Mutating a helical minibinder against an SCP-2 family protein

The target was an SCP-2 sterol transfer family protein from Micromonospora: MTATSAFFDRLTVAGQDPRFSKVCGSVRFDIRDGDHLDQWLLDIDHGRMRVTRSGAPATTVIMVSARVADAMARGEVNGLAAITRGEILVDGDLGLALRIGRLFPREPEPPEHGGRDDGRDAARNDGPDGGG

The starting binder had 71 residues: SINERQIERLVPAVLNFVYEIAKKKGDTSEKGVIKVLDEYLKNNLSKKYKKDIKKLRRLALKNIKKFLEAQ

Modelled complex:
């Protein structure tokens, strides 16, 4: 079982997410691993989450490699950064894609509380706290 | 290129996303929206992608006045 498939299984078990109570739409994940294309369709209906293995049209299509998808599912790759860098291509509703980012685990916060020694990866930056 | 087209689409999507958060916080002034943008980008910043996030921030700031006028 890949981290990607485990992520979608968790969404299916949860069945709904109240943070999406005002959201209706669909996101298809087109996940490439060499010549293989693995497609997952997430349907959201007023917070209800349904995941199927489907190539049907969707409001938003997220195109990503299997490696990057697994890293995202493990919280090791930030989705916004990956989109900005072109490691993820998004067709359709980018706003929905940004909202979906909340379903993925966050990167663990590194220990930052020793001050400026090496806090580059900390949730608080080493400049003004208002950054990002 | 495809990435440049995506960045062009991403900037207004990010501004709209952070604008809605700023609206919930009760401050949709330029300074208020910039504050939310910076918190959002900080929470999504990783060492590997810092350069790309800084580029996104620069482009968002370049477009923020025009975006706010359209609201």
């Amino acid at each position: 079982m890949t981290a990607t498939s485990a992520f979608f299984d968790r969404l299916t078990v949860a069945g709904q997410d109240p943070r999406f109570s005002k959201v209706c739409g669909s996101v298809r994940f087109d996940i490439r691993d060499g010549d293989h294309l693995d497609q997952w369709l997430l349907d959201i209906d007023h917070g209800r989450m349904r995941v199927t293995r489907s190539g049907a049209p969707a409001t938003t299509v997220i195109m990503v490699s299997a490696r990057v998808a697994d890293a995202m599912a493990r919280g090791e790759v930030n989705g916004l950064a990956a989109i900005t860098r072109g490691e993820i291509l998004v067709d359709g509703d980018l706003g929905l894609a940004l909202r979906i980012g909340r379903l993925f685990p966050r990167e663990p916060e590194p220990p930052e509380h020793g001050g400026r020694d090496d806090g580059r990866d900390a949730a608080r930056n080493d400049g003004p706290d208002g950054g990002g | 290129s495809i990435n440049e087209r995506q960045i062009e689409r991403l900037v207004p999507a990010v501004l709209n996303f952070v604008y809605e958060i700023a609206k919930k916080k009760g401050d949709t002034s330029e300074k208020g929206v910039i504050k939310v943008l910076d918190e959002y980008l900080k929470n999504n910043l990783s060492k590997k992608y810092k350069k790309d996030i800084k580029k996104l921030r620069r482009l968002a700031l370049k477009n923020i006045k025009k975006f706010l006028e359209a609201q």

The site comprised target helices bearing L80, A81, I83, T84, R85, L94, L98 and R99, a strand from L89 to D91, and nearby loops. The binder's first helix lay against the strand and helices, while its second and third helices and the loop between them gathered around target L80 and A81. Below, residues numbered above 71 belong to the target. All structures and binding effects here were computed, not measured.

Each step was compared with the working design, the best so far, which was initially the starting binder.

The first step was R9K. In the binder's first helix, R9 hydrogen-bonded to the backbone of target V90 and G92 and rested against L94. With the mutation, the binder was predicted to grip the target more loosely, and arginine was kept. Lysine only grazed L94 and made neither hydrogen bond, and binder L10 also lost touch with L94. The charge was unchanged, so the likely loss was arginine's broad guanidinium group, which can reach several backbone carbonyls at once.

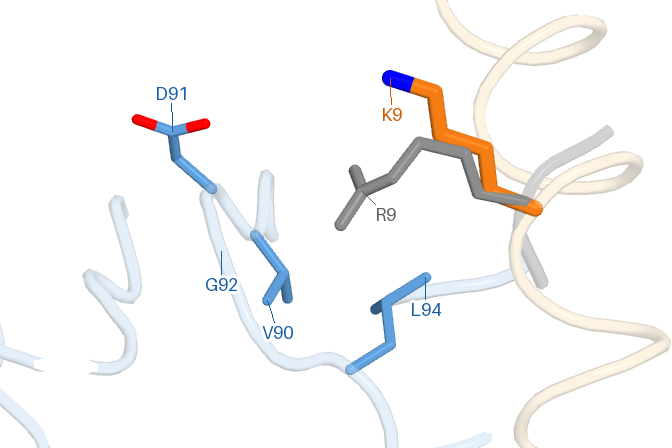
R9K beside target V90, G92 and L94, with the old side chain gray, the new one orange and target residues blue. Each close-up shows one of several predicted models, with close polar atoms joined by dashes; the text follows the consensus of the predictions, so the two can differ.

L41F+N44K changed the second helix, where L41 brushed target L80 and N44 hydrogen-bonded to N78 and lay against both N78 and L80. The prediction was a large regression, and the pair was dropped. No reliable pose emerged. Lysine may have been a poor substitute for the neutral amide, or phenylalanine too bulky, but the two effects could not be separated.

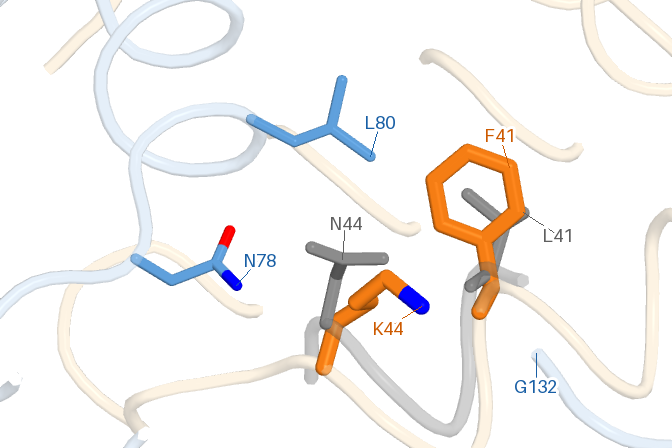
L41F+N44K near target N78 and L80, with the variant laid onto the earlier design's pose.

R9P+K42R replaced the backbone-binding arginine along with a second-helix lysine that had no lasting target contact. Modeling suggested that the pair greatly loosened binding, and it was discarded. The binder could not be placed with confidence. Proline was the likelier cause, since it lacks arginine's hydrogen-bond donors and disrupts helices, although neither mutation was tested alone.

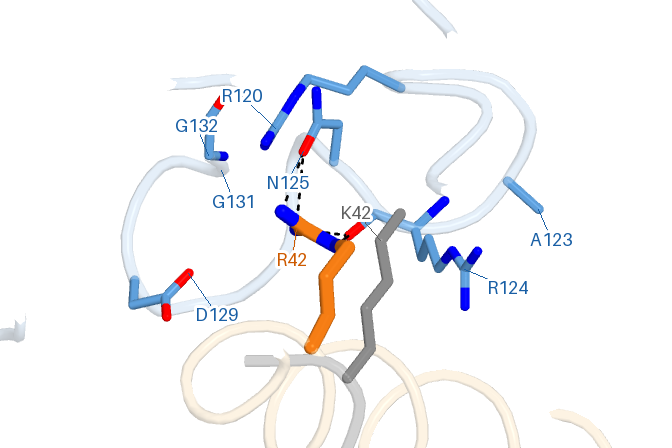
K42R near target R120, R124, N125 and D129.

In R9F+D38N, the arginine that held target V90 and G92 was exchanged together with D38, a second-helix residue with no steady partner on the target. Recognition was expected to deteriorate sharply, so the working design stood. The complex had no dependable pose. A phenyl ring cannot donate hydrogen bonds to backbone carbonyls, which made R9F the more plausible culprit.

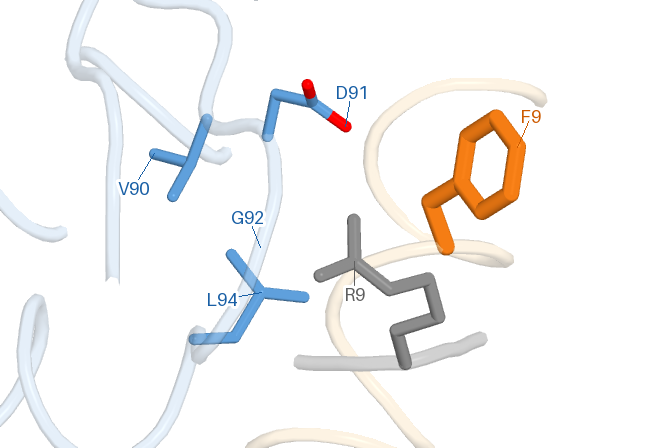
R9F beside target V90, G92 and L94.

Next came L41N+S46H. L41 lightly touched target L80, and S46, in the loop after the second helix, lightly touched E107. The computed grip was looser than the working design's, and neither mutation was retained. The pose was uncertain, and such faint original contacts explained little. Leucine may have supported the binder's own fold, or histidine may have crowded the loop.

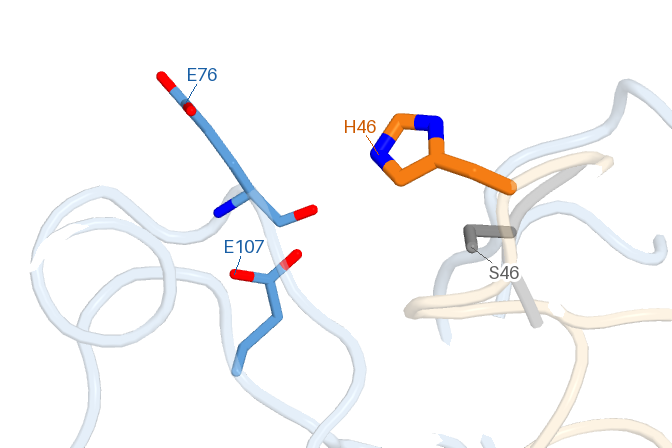
S46H near target E76 and E107.

R9L, made alone, put leucine where arginine had met target V90, G92 and L94. It was scored by the model as a major regression and rejected. No trustworthy arrangement was found. Leucine suits helices and could in principle pack against L94, so nonpolar contact seemed unable to replace arginine's bonds to the backbone.

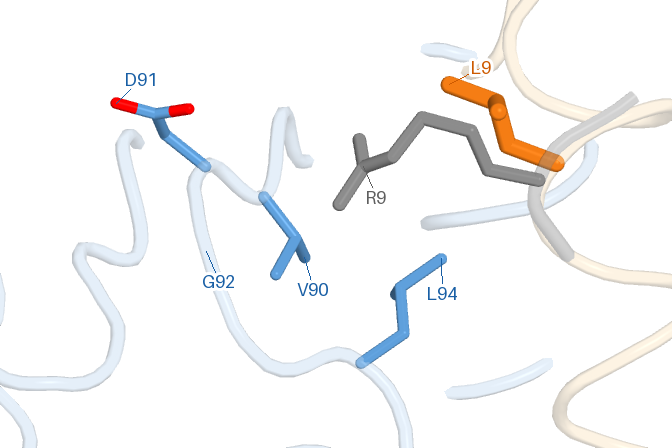
R9L near target V90, G92 and L94, with the variant superimposed on the earlier design's pose.

F17K altered a residue farther along the first helix, whose ring lay against target L98. The calculation indicated much looser binding, and phenylalanine stayed. The variant had no well-defined pose. A charged amine was probably a poor neighbor for L98, especially with the target's positive R99 next to it.

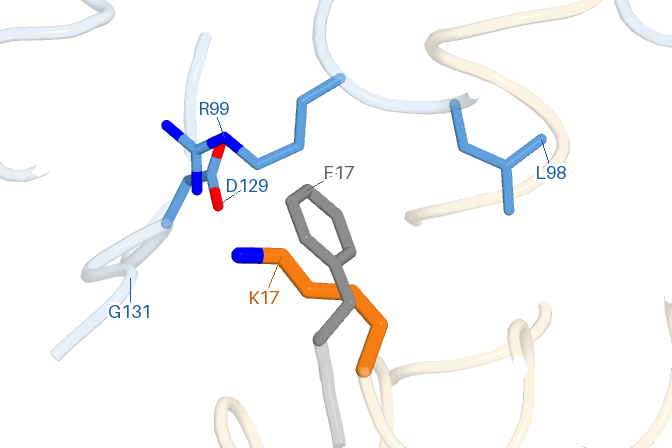
F17K near target L98 and R99.

Q6S shortened a first-helix glutamine that hydrogen-bonded to the backbone of target I83, I88 and V90 while packing against I83 and L89. Recognition was predicted to suffer badly, and the mutation was set aside. The model gave no convincing placement. Serine's short hydroxyl presumably could not span backbone groups that glutamine reached with an amide that both donates and accepts.

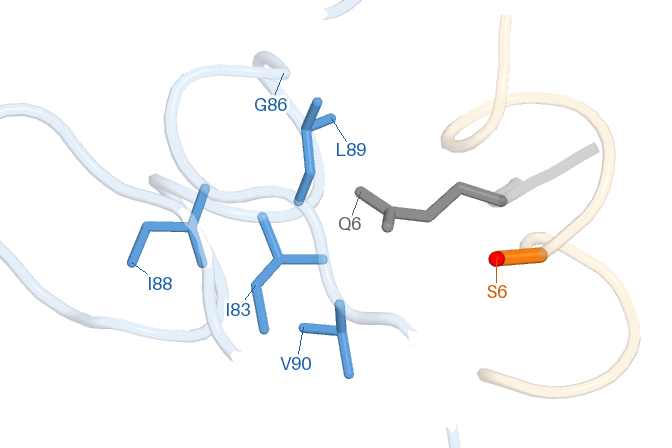
Q6S beside target I83, I88, L89 and V90.

R9W placed tryptophan at the position that engaged target V90, G92 and L94. Once it was made, the modeled grip was far weaker, and R9 was again retained. The pose could not be resolved. Tryptophan has a ring NH, but its rigid bulk apparently could not reproduce the reach and bonding geometry of arginine.

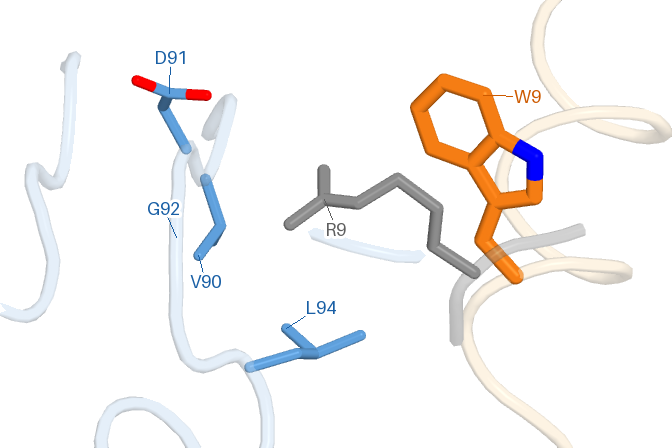
R9W beside target V90, G92 and L94.

L56S changed a leucine in the third helix that packed against target L80. The predicted result was a regression, and leucine was kept. No secure pose was obtained. A small polar side chain probably left part of the hydrophobic surface around L80 uncovered.

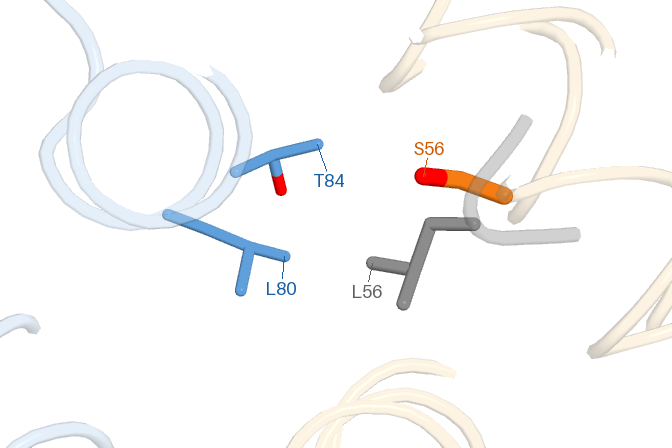
L56S near target L80 and T84.

Y49H lay in the loop before the third helix, where tyrosine rested on target V77, A81 and R85. The modeled complex suggested much tighter binding, and this variant became the working design. The binder shifted, and histidine packed against N78 and A81 and hydrogen-bonded to E107. The smaller, more polar ring may have let the loop settle more favorably, though the shift made it hard to credit any one contact.

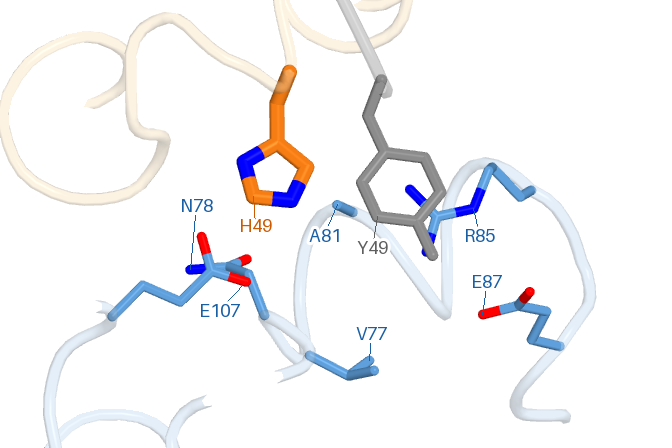
Y49H among target V77, N78, A81, R85 and E107.

S46K was made on this H49 background, in which the loop serine hydrogen-bonded to target E107. Computed recognition deteriorated steeply, and the mutation was not adopted. Lysine formed a salt bridge with target E109 but also came close to the positive R106. Repulsion, or the difficulty of fitting a long side chain into the loop, may have outweighed the new ion pair.

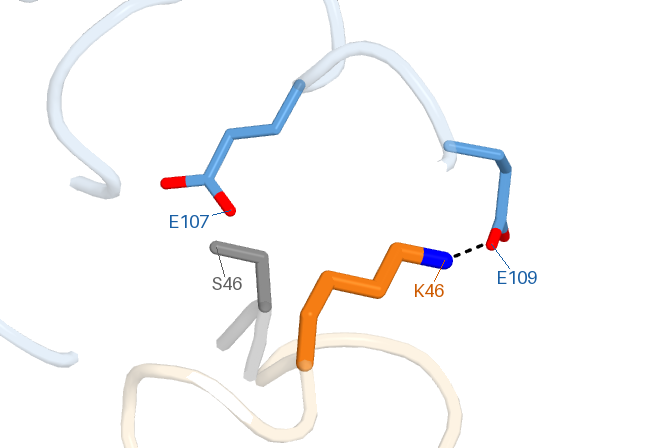
S46K near target E107 and E109.

N3L+K42E changed two residues with marginal contacts in the working design. N3, in the first helix, skimmed target I83 through G86, and K42 grazed R124. The binder was expected to hold the target more tightly, and both mutations were carried forward. L3 packed against R85, whereas E42 found no steady partner. Leucine may have gained by covering the hydrocarbon stem of R85, and glutamate by removing a positive charge near R124, but their shares were unknown.

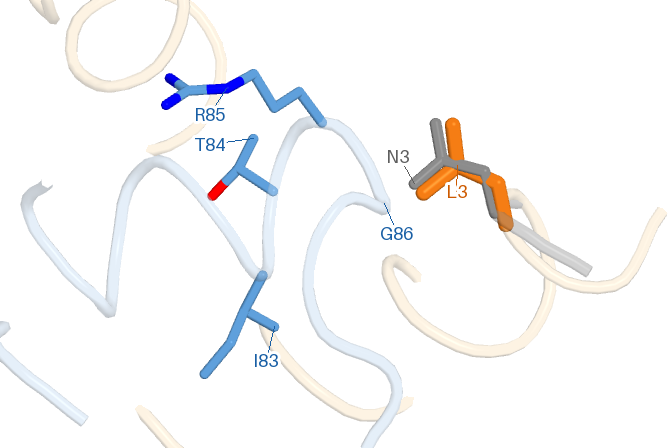
N3L beside target I83, T84, R85 and G86.

Q6N kept the amide but removed a methylene from the residue that bonded to the backbone of target I83, I88 and V90. The prediction showed a severe regression, so glutamine remained. There was no credible pose. Together with Q6S, this implied that the right functional group was insufficient unless the side chain was long enough to deliver it.

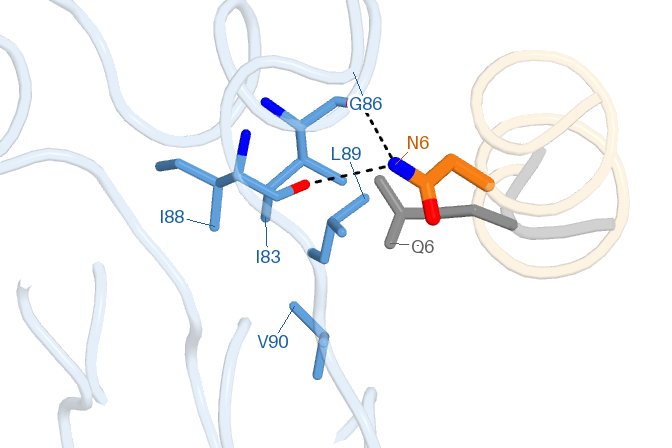
Q6N beside target I83, I88, L89 and V90.

Y40N replaced a second-helix tyrosine that packed on target L80 and on P128, D129 and G130 near the C-terminus. According to the model, binding loosened greatly, and the mutation was discarded. The binder's position became uncertain. Asparagine probably offered too little surface, and too polar a surface, to replace the ring against L80.

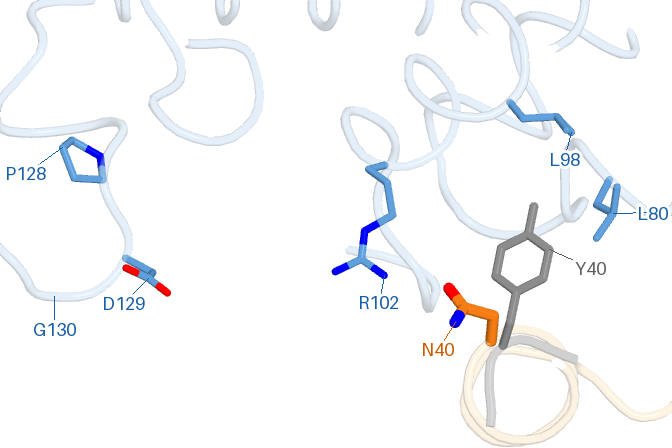
Y40N near target L80, P128, D129 and G130.

N44Q+S46G followed. N44 lay against target N78 and L80 and hydrogen-bonded to N78 and the backbone of G130, while S46 hydrogen-bonded to E107. Recognition was predicted to improve, and the pair joined the working design. Q44 packed on L80 and bonded to N78 through its own backbone, and G46 made no steady contact. Elsewhere in the binder, L10 gained contact with L80, and L45 with L80 and A81, while L10 left T84, F17 left L98 and H49 left V77. The benefit may have come from closer hydrophobic packing around L80, perhaps permitted by a more flexible loop, but it could not be assigned to either mutation.

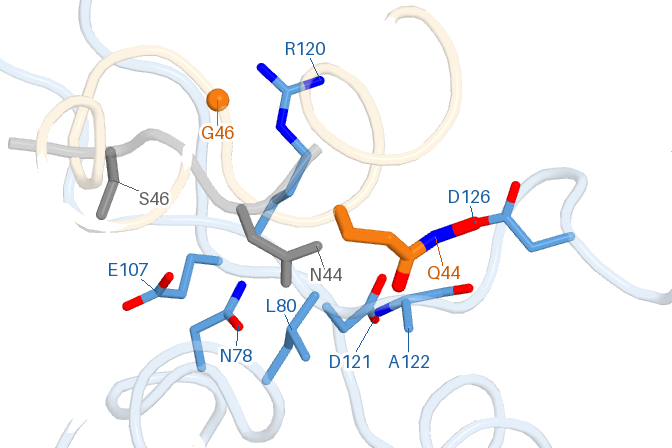
N44Q+S46G near target N78, L80 and E107.

E20D shortened an acidic residue in the first helix that had no persistent target contact. The computed grip was about as tight as before, and the working design kept E20. Aspartate did form a salt bridge with target R99. An ion pair at the edge of an interface competes with water, which may explain why it brought no clear gain.

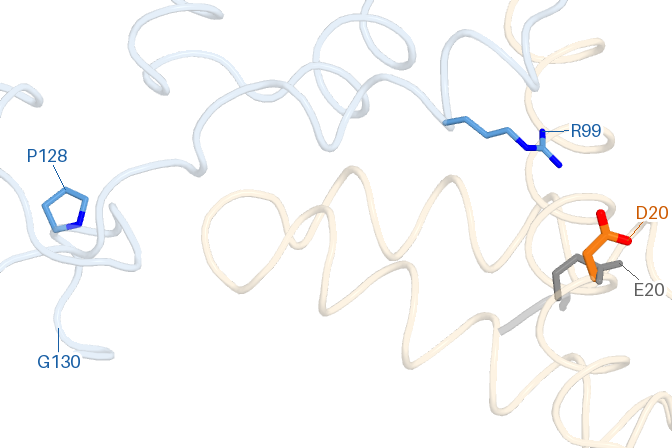
E20D near target R99.

E42G+L56H combined a position lacking steady target contact with the third-helix leucine, which now packed against both L80 and T84. The modeled outcome was a large regression, and the pair was rejected. The binder adopted a different pose, in which neither new residue held the target. Loss of the leucine's packing would agree with L56S, although glycine could also have destabilized the second helix.

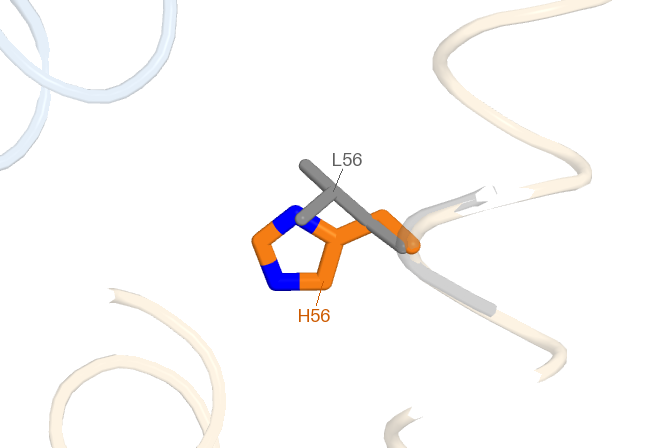
L56H, with the old binder laid onto the new pose and no target residue close enough to be drawn.

In F17L+L56D, the residues replaced were F17, by then resting on target R99, and L56, on L80 and T84. The model suggested far looser binding, so the working design was unchanged. The pose shifted, leaving L17 barely in reach of L98 and R99 and D56 without a steady contact. Binder L10 picked up L98, but H49 lost its packing on N78 and A81 and a hydrogen bond it had by then formed to R85. A carboxylate facing L80 was probably costly, and the smaller side chain at 17 may have added to the loss.

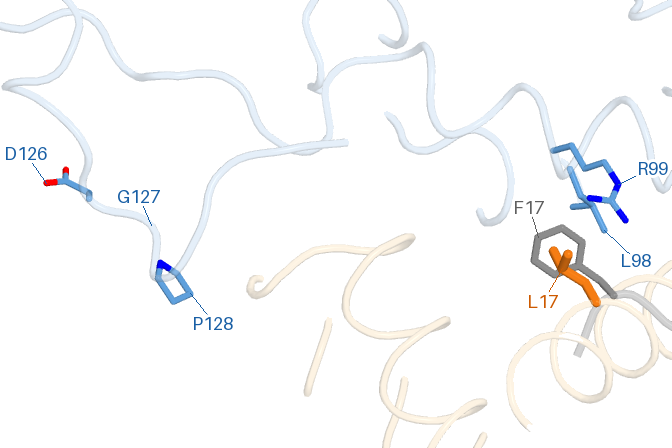
F17L near target L98 and R99.

The best design overall carried N3L+K42E+N44Q+S46G+Y49H. It had a confidently modeled interface and was predicted to bind far better than the starting binder: SILERQIERLVPAVLNFVYEIAKKKGDTSEKGVIKVLDEYLENQLGKKHKKDIKKLRRLALKNIKKFLEAQ

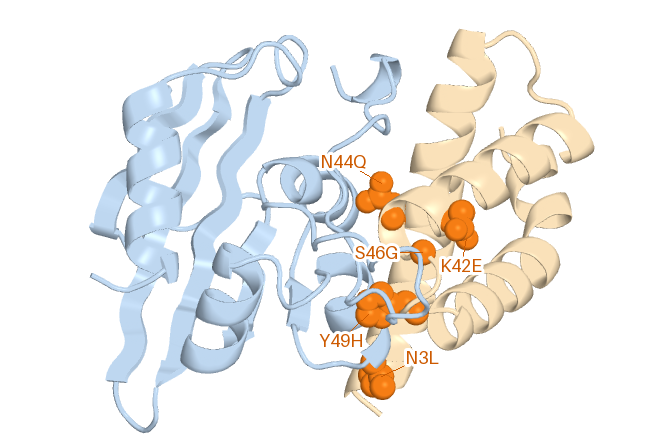
The final complex, with the target pale blue, the binder pale orange and side chains that differ from the start as orange spheres.

For this target, the predictions favored precise hydrogen bonding to exposed backbone beside a well-covered hydrophobic patch. The binder's first helix needed glutamine at 6, reaching target I83, I88 and V90, and arginine at 9, reaching V90 and G92. Every replacement tried at these positions fared worse, even the conservative Q6N and R9K. Around target L80, the predictions favored an aromatic ring at binder position 40 and leucine at 56, with L10, Q44 and L45 completing the packing. Phenylalanine at 17 was preferred near target L98 and R99.

In the binder's loop, histidine at 49 gave the largest predicted gain, near target N78, A81 and R85. The final model also held salt bridges from binder D52 to R85 and K48 to E107, though neither was tested. L3 with E42, and Q44 with G46, were favored only as pairs. The predictions argued against shortening the backbone-binding side chains, putting small polar or charged groups against the hydrophobic patch, and placing lysine at 46 near target R106. A new salt bridge was not in itself enough to improve predicted binding.